# Side-chain choices in a minibinder for an Lrp/AsnC regulator

The starting design was a 65-residue minibinder set against an exposed strand of its target, an Lrp/AsnC family transcriptional regulator from Alphaproteobacteria.

Target sequence: MARRIARRGRIDKRPARGNMRPMIPPRSLRLDDRDIAILAVLSREGRITKTDLAARVNLSPTPCWDRMRRLEQAGLIRGYRAQIDLGLLGPHVQVFVTVELDQHRSESFQRFEAVIARMDAVTGCWAIGGGFDYLMSVIAPDVAAFQGVMDALLDSGAGVRRYFSYIVTKPVKDQPALGAMLEHHRLEG

Starting binder: PQRVKRAVLRKDADGIRFALVEFETGQMIFLAADGAKAQVTNDADRPRAVISEDDKRELVALLRQ

This is the structural model for those sequences.
């Protein structure tokens, strides 16, 4: 639609992003059926007691707790957070925004990403392929506040050439669908 | 002020009504019942879309019903 005209065949060599985390860890982080079961339970019940978790996955407490700590130390379990119903808290708007930068160099991406990291109203931001540089999620108390967030972004020198906004009218599904991915990564046998 | 081509009344996730306003230029804004506006489309190479006060008043009245 409002697609920016081509960048004269330039291909961005995204070195900063490729250096953040190796794709495959050097150590074998092998997950067995019990590790997968622990992850599945915790993805739904973050407040389950350690004793109940052990019973749920058919382990005695000590082996279950050791596995859980290993998964935490390896970074597979990144933390525990409450799920908050913002609708019960008060009015809000959620807006997904596609962003196109004016320049496609490492410095431009780093500058934009540094600005985004400081903006609490931006609740998610992903570098994407296929026509736009980023997709981001903004939550604000109302439409005026949303515009204020975008104005702050534009005024920050982050290099935004254009953006498109998509206001969420109904949250049809917004919980992580981890079951399928956990099953995909399960070790056979 | 740009001429409004069409407007669609919608509800946000909290059931609060807003208008999605498209101008003859192809630009679009969100318009809330309190008169607050936000750009749906924004392009550094174009001036922002501005709704006339008459059109805004008419749409806000519809949103407040």
């Amino acid at each position: 639609m409002a697609r920016r005209i081509a960048r004269r065949g330039r291909i961005d060599k995204r070195p900063a992003r490729g250096n953040m985390r190796p794709m495959i860890p050097p150590r074998s982080l092998r997950l067995d059926d019990r590790d997968i079961a622990i992850l599945a339970v915790l993805s739904r019940e973050g407040r389950i007691t350690k004793t109940d978790l052990a019973a749920r996955v058919n382990l005695s407490p000590t082996p279950c707790w050791d596995r859980m700590r290993r998964l935490e130390q390896a970074g597979l379990i990144r933390g525990y957070r409450a799920q908050i119903d913002l609708g019960l808290l008060g009015p809000h708007v959620q807006v997904f925004v596609t962003v196109e930068l004016d320049q496609h160099r490492s410095e431009s991406f780093q500058r934009f990403e540094a600005v985004i990291a400081r903006m609490d109203a931006v609740t998610g931001c992903w570098a994407i392929g296929g026509g736009f540089d980023y997709l981001m999620s903004v939550i604000a108390p109302d439409v005026a506040a949303f515009q204020g967030v975008m104005d702050a972004l534009l005024d920050s020198g982050a290099g935004v050439r254009r953006y498109f906004s998509y206001i969420v009218t109904k949250p049809v599904k917004d919980q992580p669908a981890l079951g399928a991915m956990l099953e995909h990564h399960r070790l056979e046998g | 002020p740009q001429r409004v081509k069409r407007a669609v009344l919608r509800k946000d996730a909290d059931g609060i009504r807003f208008a999605l306003v498209e101008f003859e230029t192809g630009q679009m804004i969100f318009l809330a019942a309190d008169g607050a506006k936000a750009q749906v489309t924004n392009d550094a190479d174009r001036p922002r879309a501005v709704i006339s006060e008459d059109d805004k008043r008419e749409l806000v009245a519809l949103l407040r019903q």

Binder residues Val40, Asn42 and Ala44 formed backbone hydrogen bonds with the target's Ser165, Tyr163 and Arg161. At one end, the binder's Asp43, Asp45 and Arg48 made salt bridges to target Arg162, Arg161 and Asp151, respectively. At the other, its Phe18 and Phe30 covered target Ile167. Binder alanines 32, 36 and 38 rested against the target helix carrying Val143.

Every structure and effect on binding described here was computed, not measured in an experiment.

## 1. Binder Lys11 and Phe18

Changing lysine 11 to threonine and phenylalanine 18 to leucine left predicted affinity about the same. Leu18 still reached target Ile167, but binder positions 11, 13 and 18 lost their contacts with target Thr169 while Arg10 gained one. The aromatic ring seemed dispensable, and the starting design remained the current lead.

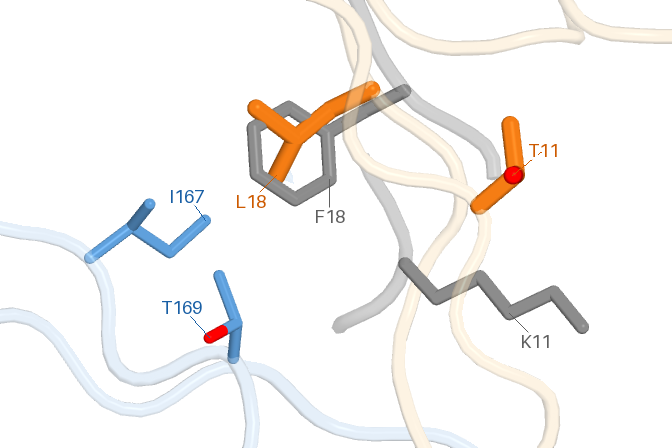
Lysine 11 to threonine and phenylalanine 18 to leucine, with old side chains in gray, new ones in orange, and target Ile167 and Thr169 in blue. Each close-up shows one of several predicted models, with close polar atoms joined by dashes; the text goes by what most predictions agree on, which may be fewer bonds.

## 2. Binder Asp45

With aspartate 45 changed to proline, the mutant was expected to be a weaker binder. The aspartate had paired with target Arg161. Proline removes that charge and restricts the loop backbone, and either could have mattered, but the mutant could not be placed reliably on the target.

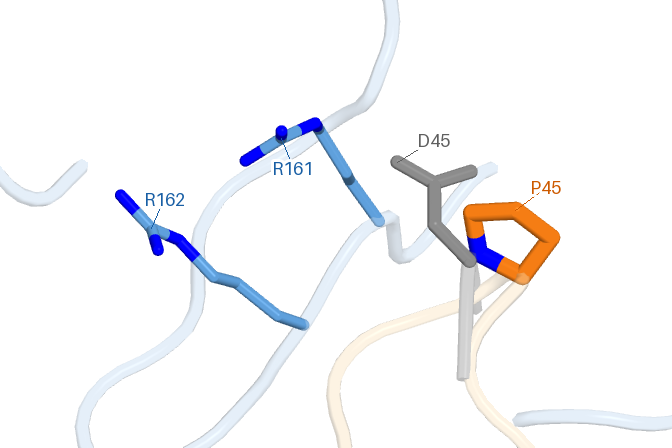
Aspartate 45 to proline, beside target Arg161 and Arg162.

## 3. Binder Asp43

Predicted affinity decreased on mutating aspartate 43 to tryptophan. Asp43 had lain against target Arg162 in a salt bridge, which a bulky, neutral ring cannot form. That explanation is tentative, because the mutant's binding position was uncertain.

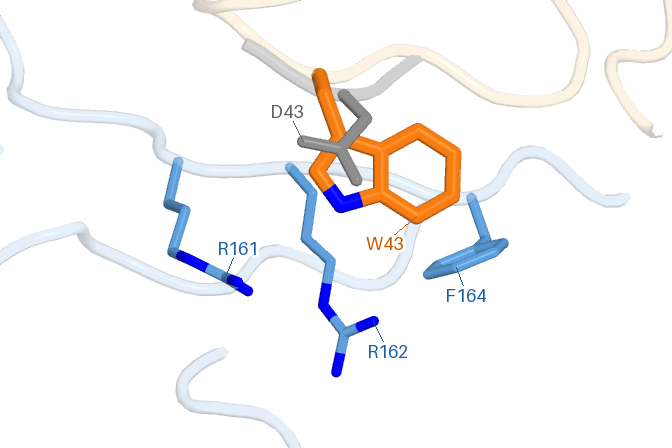
Aspartate 43 to tryptophan, with target Arg161, Arg162 and Phe164.

## 4. Binder Asn42

Mutating asparagine 42 to tyrosine increased predicted affinity greatly. Asparagine had engaged only target Tyr163. Tyrosine kept that contact, including the backbone hydrogen bond, and also reached target Leu154, Arg161 and Arg162, while binder Gln39 gained a hydrogen bond to target Ser165. The ring probably buried the leucine and the nonpolar parts of the arginines without disturbing the strand pairing. This mutant became the current lead.

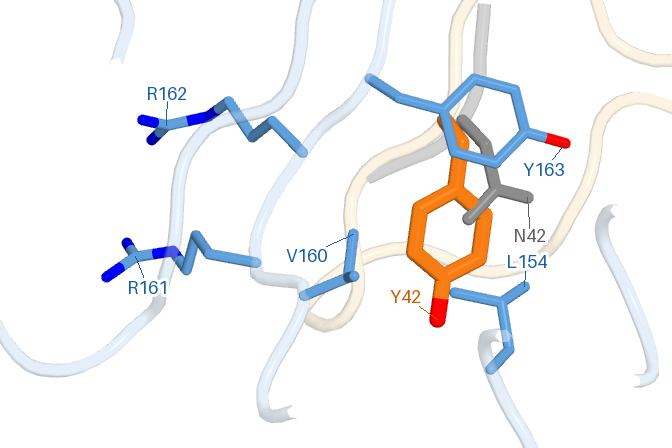
Asparagine 42 to tyrosine, among target Leu154, Val160, Arg161, Arg162 and Tyr163.

## 5. Binder Phe30

Phenylalanine 30 to leucine made little difference to predicted affinity. Leucine preserved the contact with target Ile167 and added Val143, although binder Gln39 lost its bond to target Ser165. A smaller hydrophobic group apparently served this patch equally well. The current lead kept phenylalanine.

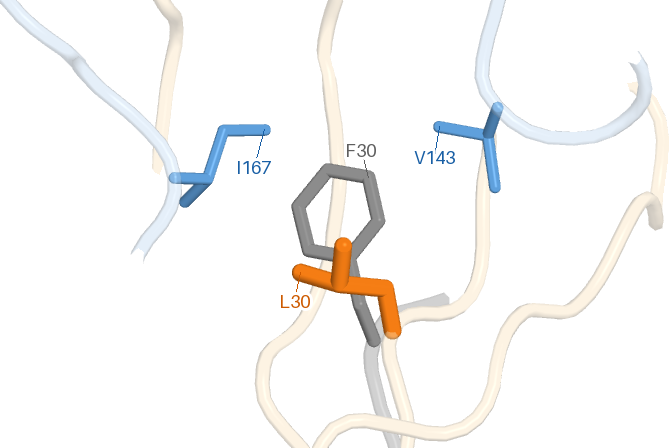
Phenylalanine 30 to leucine, near target Val143 and Ile167.

## 6. Binder Ala32

Changing alanine 32 to leucine gave a mutant expected to bind more weakly, and it was set aside. Both side chains touched only target Val143, so the added bulk found no new partner, and binder Gln39 lost its bond to target Ser165. Leucine may have crowded a space suited to a methyl group.

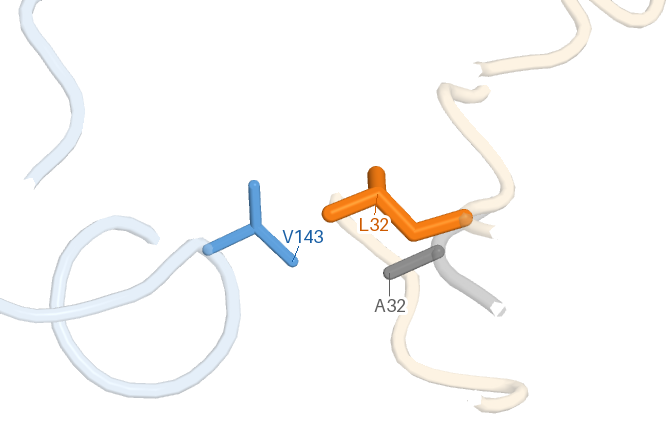
Alanine 32 to leucine, facing target Val143.

## 7. Binder Asp12 and Lys37

Together, aspartate 12 to serine and lysine 37 to valine increased predicted affinity. Asp12 had leaned on target Thr169, whereas serine only grazed that residue and its neighbors. Position 37 stayed at the fringe of the interface. Nearer position 12, binder Arg10 gained a hydrogen bond to target Thr169, Ala13 paired its backbone with target Val168, and Asp14 settled against target His92.

The smaller, neutral serine may have let this region sit closer, though neither mutation was tested alone. Both entered the current lead.

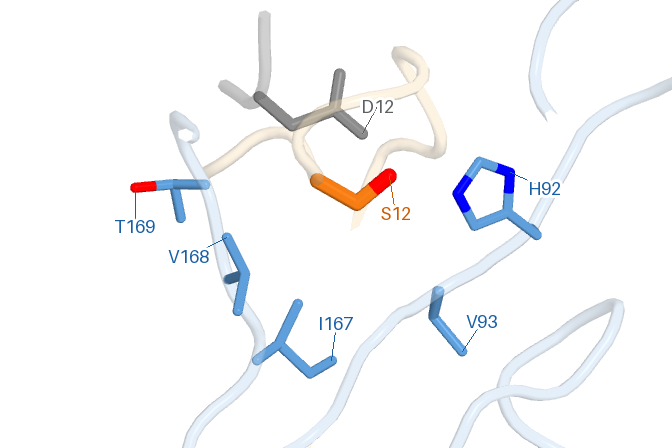
Aspartate 12 to serine, with target His92, Val93, Ile167, Val168 and Thr169.

## 8. Binder Asp14

The aspartate 14 to glycine mutant was expected to be a stronger binder. Where aspartate had rested against target His92, glycine formed a backbone-to-backbone hydrogen bond with it. Binder Ser12 also bonded to that backbone and contacted target Val93. Glycine can adopt backbone angles that other residues disfavor, which plausibly helped the loop fit. The mutation was carried forward.

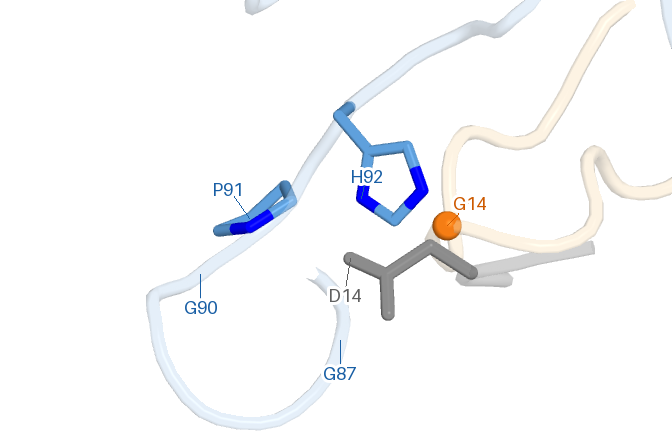
Aspartate 14 to glycine, beside target Gly87, Gly90, Pro91 and His92.

## 9. Binder Ala13 and Phe30

Predicted affinity held steady with alanine 13 to serine and phenylalanine 30 to histidine. Ser13 kept the backbone bond to target Val168. His30 stayed on target Ile167, lost Tyr166 and hydrogen-bonded to Ser165, so polar contacts may have offset reduced packing. Neither mutation was retained.

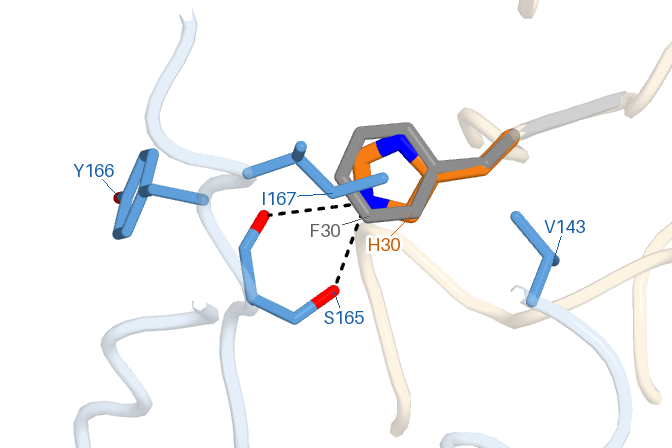
Phenylalanine 30 to histidine, with target Val143, Ser165, Tyr166 and Ile167.

## 10. Binder Ser12

Serine 12 to tyrosine decreased predicted affinity. The ring lay against target Thr169, giving up serine's contacts with His92 and Val93. Binder Ala13 and Gly14 also lost their backbone bonds to the target, suggesting that a large residue here displaced the adjoining loop. Serine stayed in the current lead.

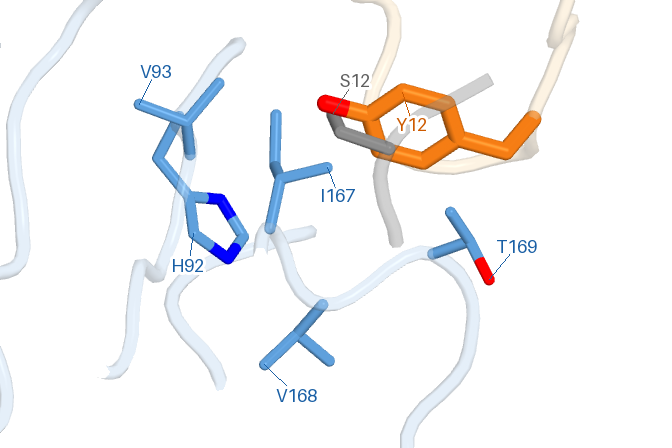
Serine 12 to tyrosine, with the old binder overlaid on the new pose near target His92, Val93, Ile167, Val168 and Thr169.

## 11. Binder Arg3 and Ala13

A mutant combining arginine 3 to lysine with alanine 13 to serine was expected to bind about as well as the current lead, which stayed in place. Neither residue at position 3 made lasting contact with the target. Ser13 held the bond to target Val168 and also touched Pro171, while binder Asp43 lost its salt bridge to target Arg162.

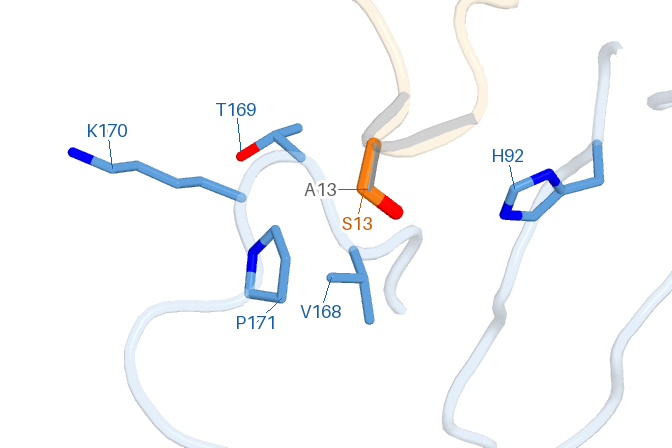
Alanine 13 to serine, near target His92 and Val168 through Pro171.

## 12. Binder Ala36 and Val40

Alanine 36 to serine plus valine 40 to leucine left predicted affinity essentially unchanged. Ser36 touched target Ala144 but no longer Val143. Leu40 bonded to target Ser165 just as valine had, through the backbone, which may explain the tolerance. Both mutations were dropped.

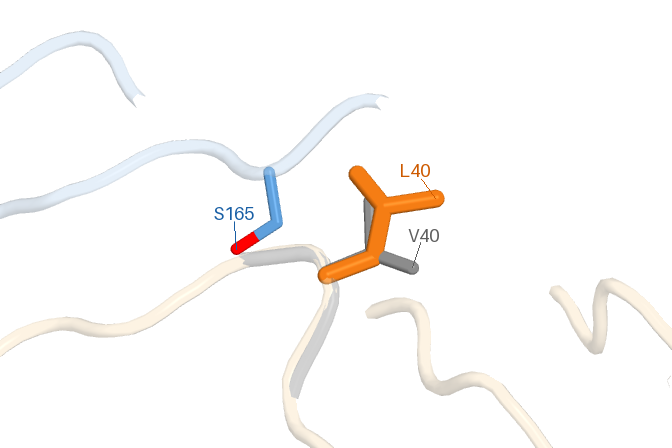
Valine 40 to leucine, beside target Ser165.

## 13. Binder Ala36 and Arg57

Pairing alanine 36 to serine with arginine 57 to alanine had no clear effect on predicted affinity. Position 57, in the binder's helix, had no stable target contact before or after. Ser36 again gave up target Val143, while binder Met28 and Val40 picked up target Phe164 and Gln39 lost target Tyr163 and Ser165. These shifts may have balanced out, and the current lead stood.

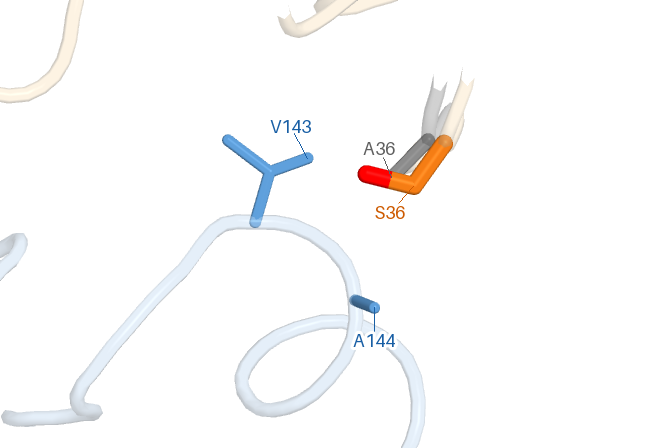
Alanine 36 to serine, facing target Val143 and Ala144.

## 14. Binder Phe18

After changing phenylalanine 18 to tyrosine, predicted affinity was much as before. Like leucine earlier, tyrosine kept target Ile167 and lost Thr169, suggesting that covering the isoleucine was this position's main job. The mutation was not adopted.

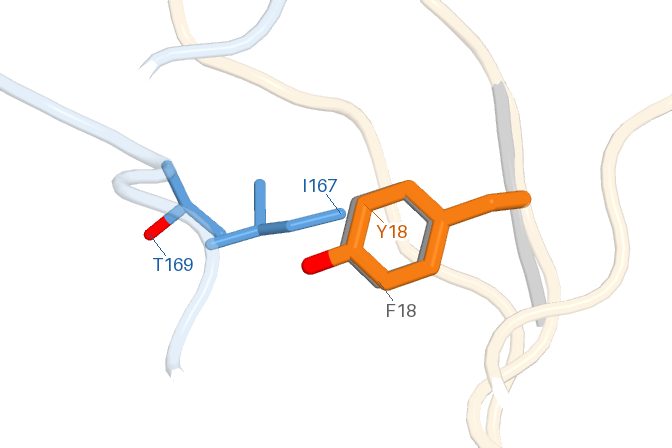
Phenylalanine 18 to tyrosine, with target Ile167 and Thr169.

## 15. Binder Ala32 and Asp45

Combining alanine 32 to leucine with aspartate 45 to glycine decreased predicted affinity sharply. Leu32 still met target Val143, but binder Ala36 lost contact with that helix, consistent with crowding. Gly45 could not sustain the salt bridge to target Arg161. Leucine alone had cost less in an earlier lead, so both mutations may have contributed. Neither was kept.

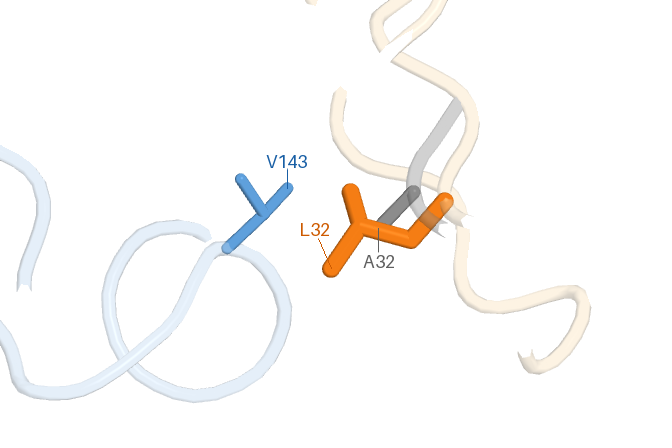
Alanine 32 to leucine, next to target Val143.

## 16. Binder Ala13 and Phe30

With alanine 13 to asparagine and phenylalanine 30 to valine, predicted affinity stayed level. Asn13 retained the backbone bond to target Val168, added a hydrogen bond to Gln94 and touched Pro171. Val30 held on to target Ile167 and exchanged Ser165 and Tyr166 for Val143. The new contacts brought no evident net benefit, and the current lead was unchanged.

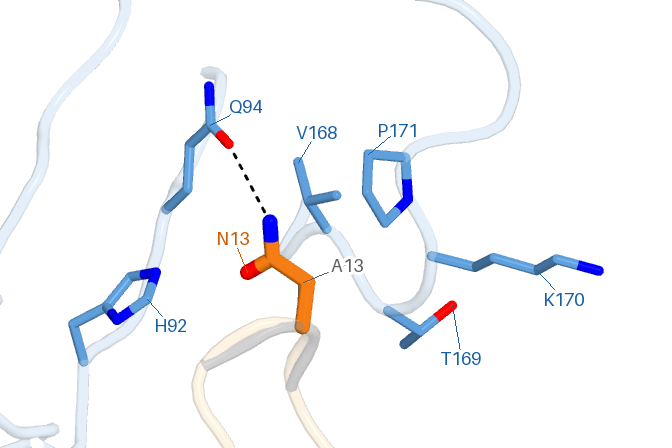
Alanine 13 to asparagine, among target His92, Gln94 and Val168 through Pro171.

## 17. Binder Ala32

Alanine 32 to isoleucine produced what was expected to be a much weaker binder, and it was discarded. Isoleucine still touched target Val143, but binder Ala36 lost that residue, Phe30 lost target Tyr166, and Ser12 lost target Val93. A side chain branching so close to the backbone may have wedged the surfaces out of alignment.

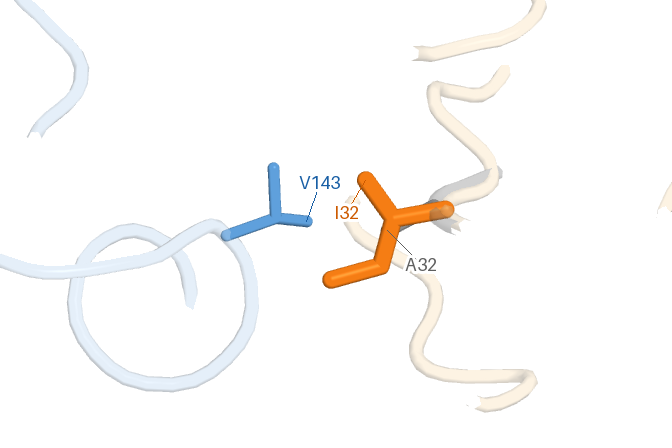
Alanine 32 to isoleucine at target Val143, with the old binder overlaid on the new pose.

## What this target wants from a binder

The best design of the series was mutant 8, expected to be a far stronger binder than the start. It carried aspartate 12 to serine, aspartate 14 to glycine, lysine 37 to valine and asparagine 42 to tyrosine.

Final binder: PQRVKRAVLRKSAGGIRFALVEFETGQMIFLAADGAVAQVTYDADRPRAVISEDDKRELVALLRQ

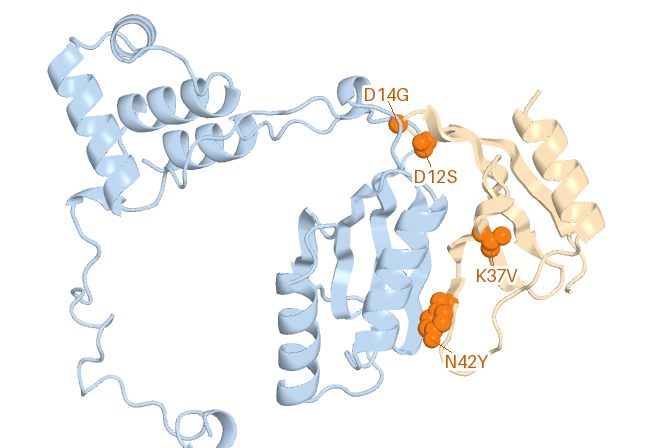
The final complex, with the target in pale blue, the binder in pale orange, and side chains that differ from the start as orange spheres.

The predictions favored backbone pairing from binder positions 40, 42 and 44 to the target strand, reinforced by a tyrosine at 42 that reached target Leu154. Beside it, they favored aspartates at 43 and 45, facing target Arg161 and Arg162. At the other end, small residues did best, with serine at 12 and glycine at 14 bonding to the backbone of target His92.

Binder positions 18 and 30 accepted several side chains, all of which kept contact with target Ile167, and positions 13, 36 and 40 tolerated the modest changes tried. The predictions argued against a bulky ring at 12, tryptophan at 43 and proline at 45, and probably against glycine at 45 too. At position 32, facing target Val143, they consistently preferred alanine to larger hydrophobic side chains.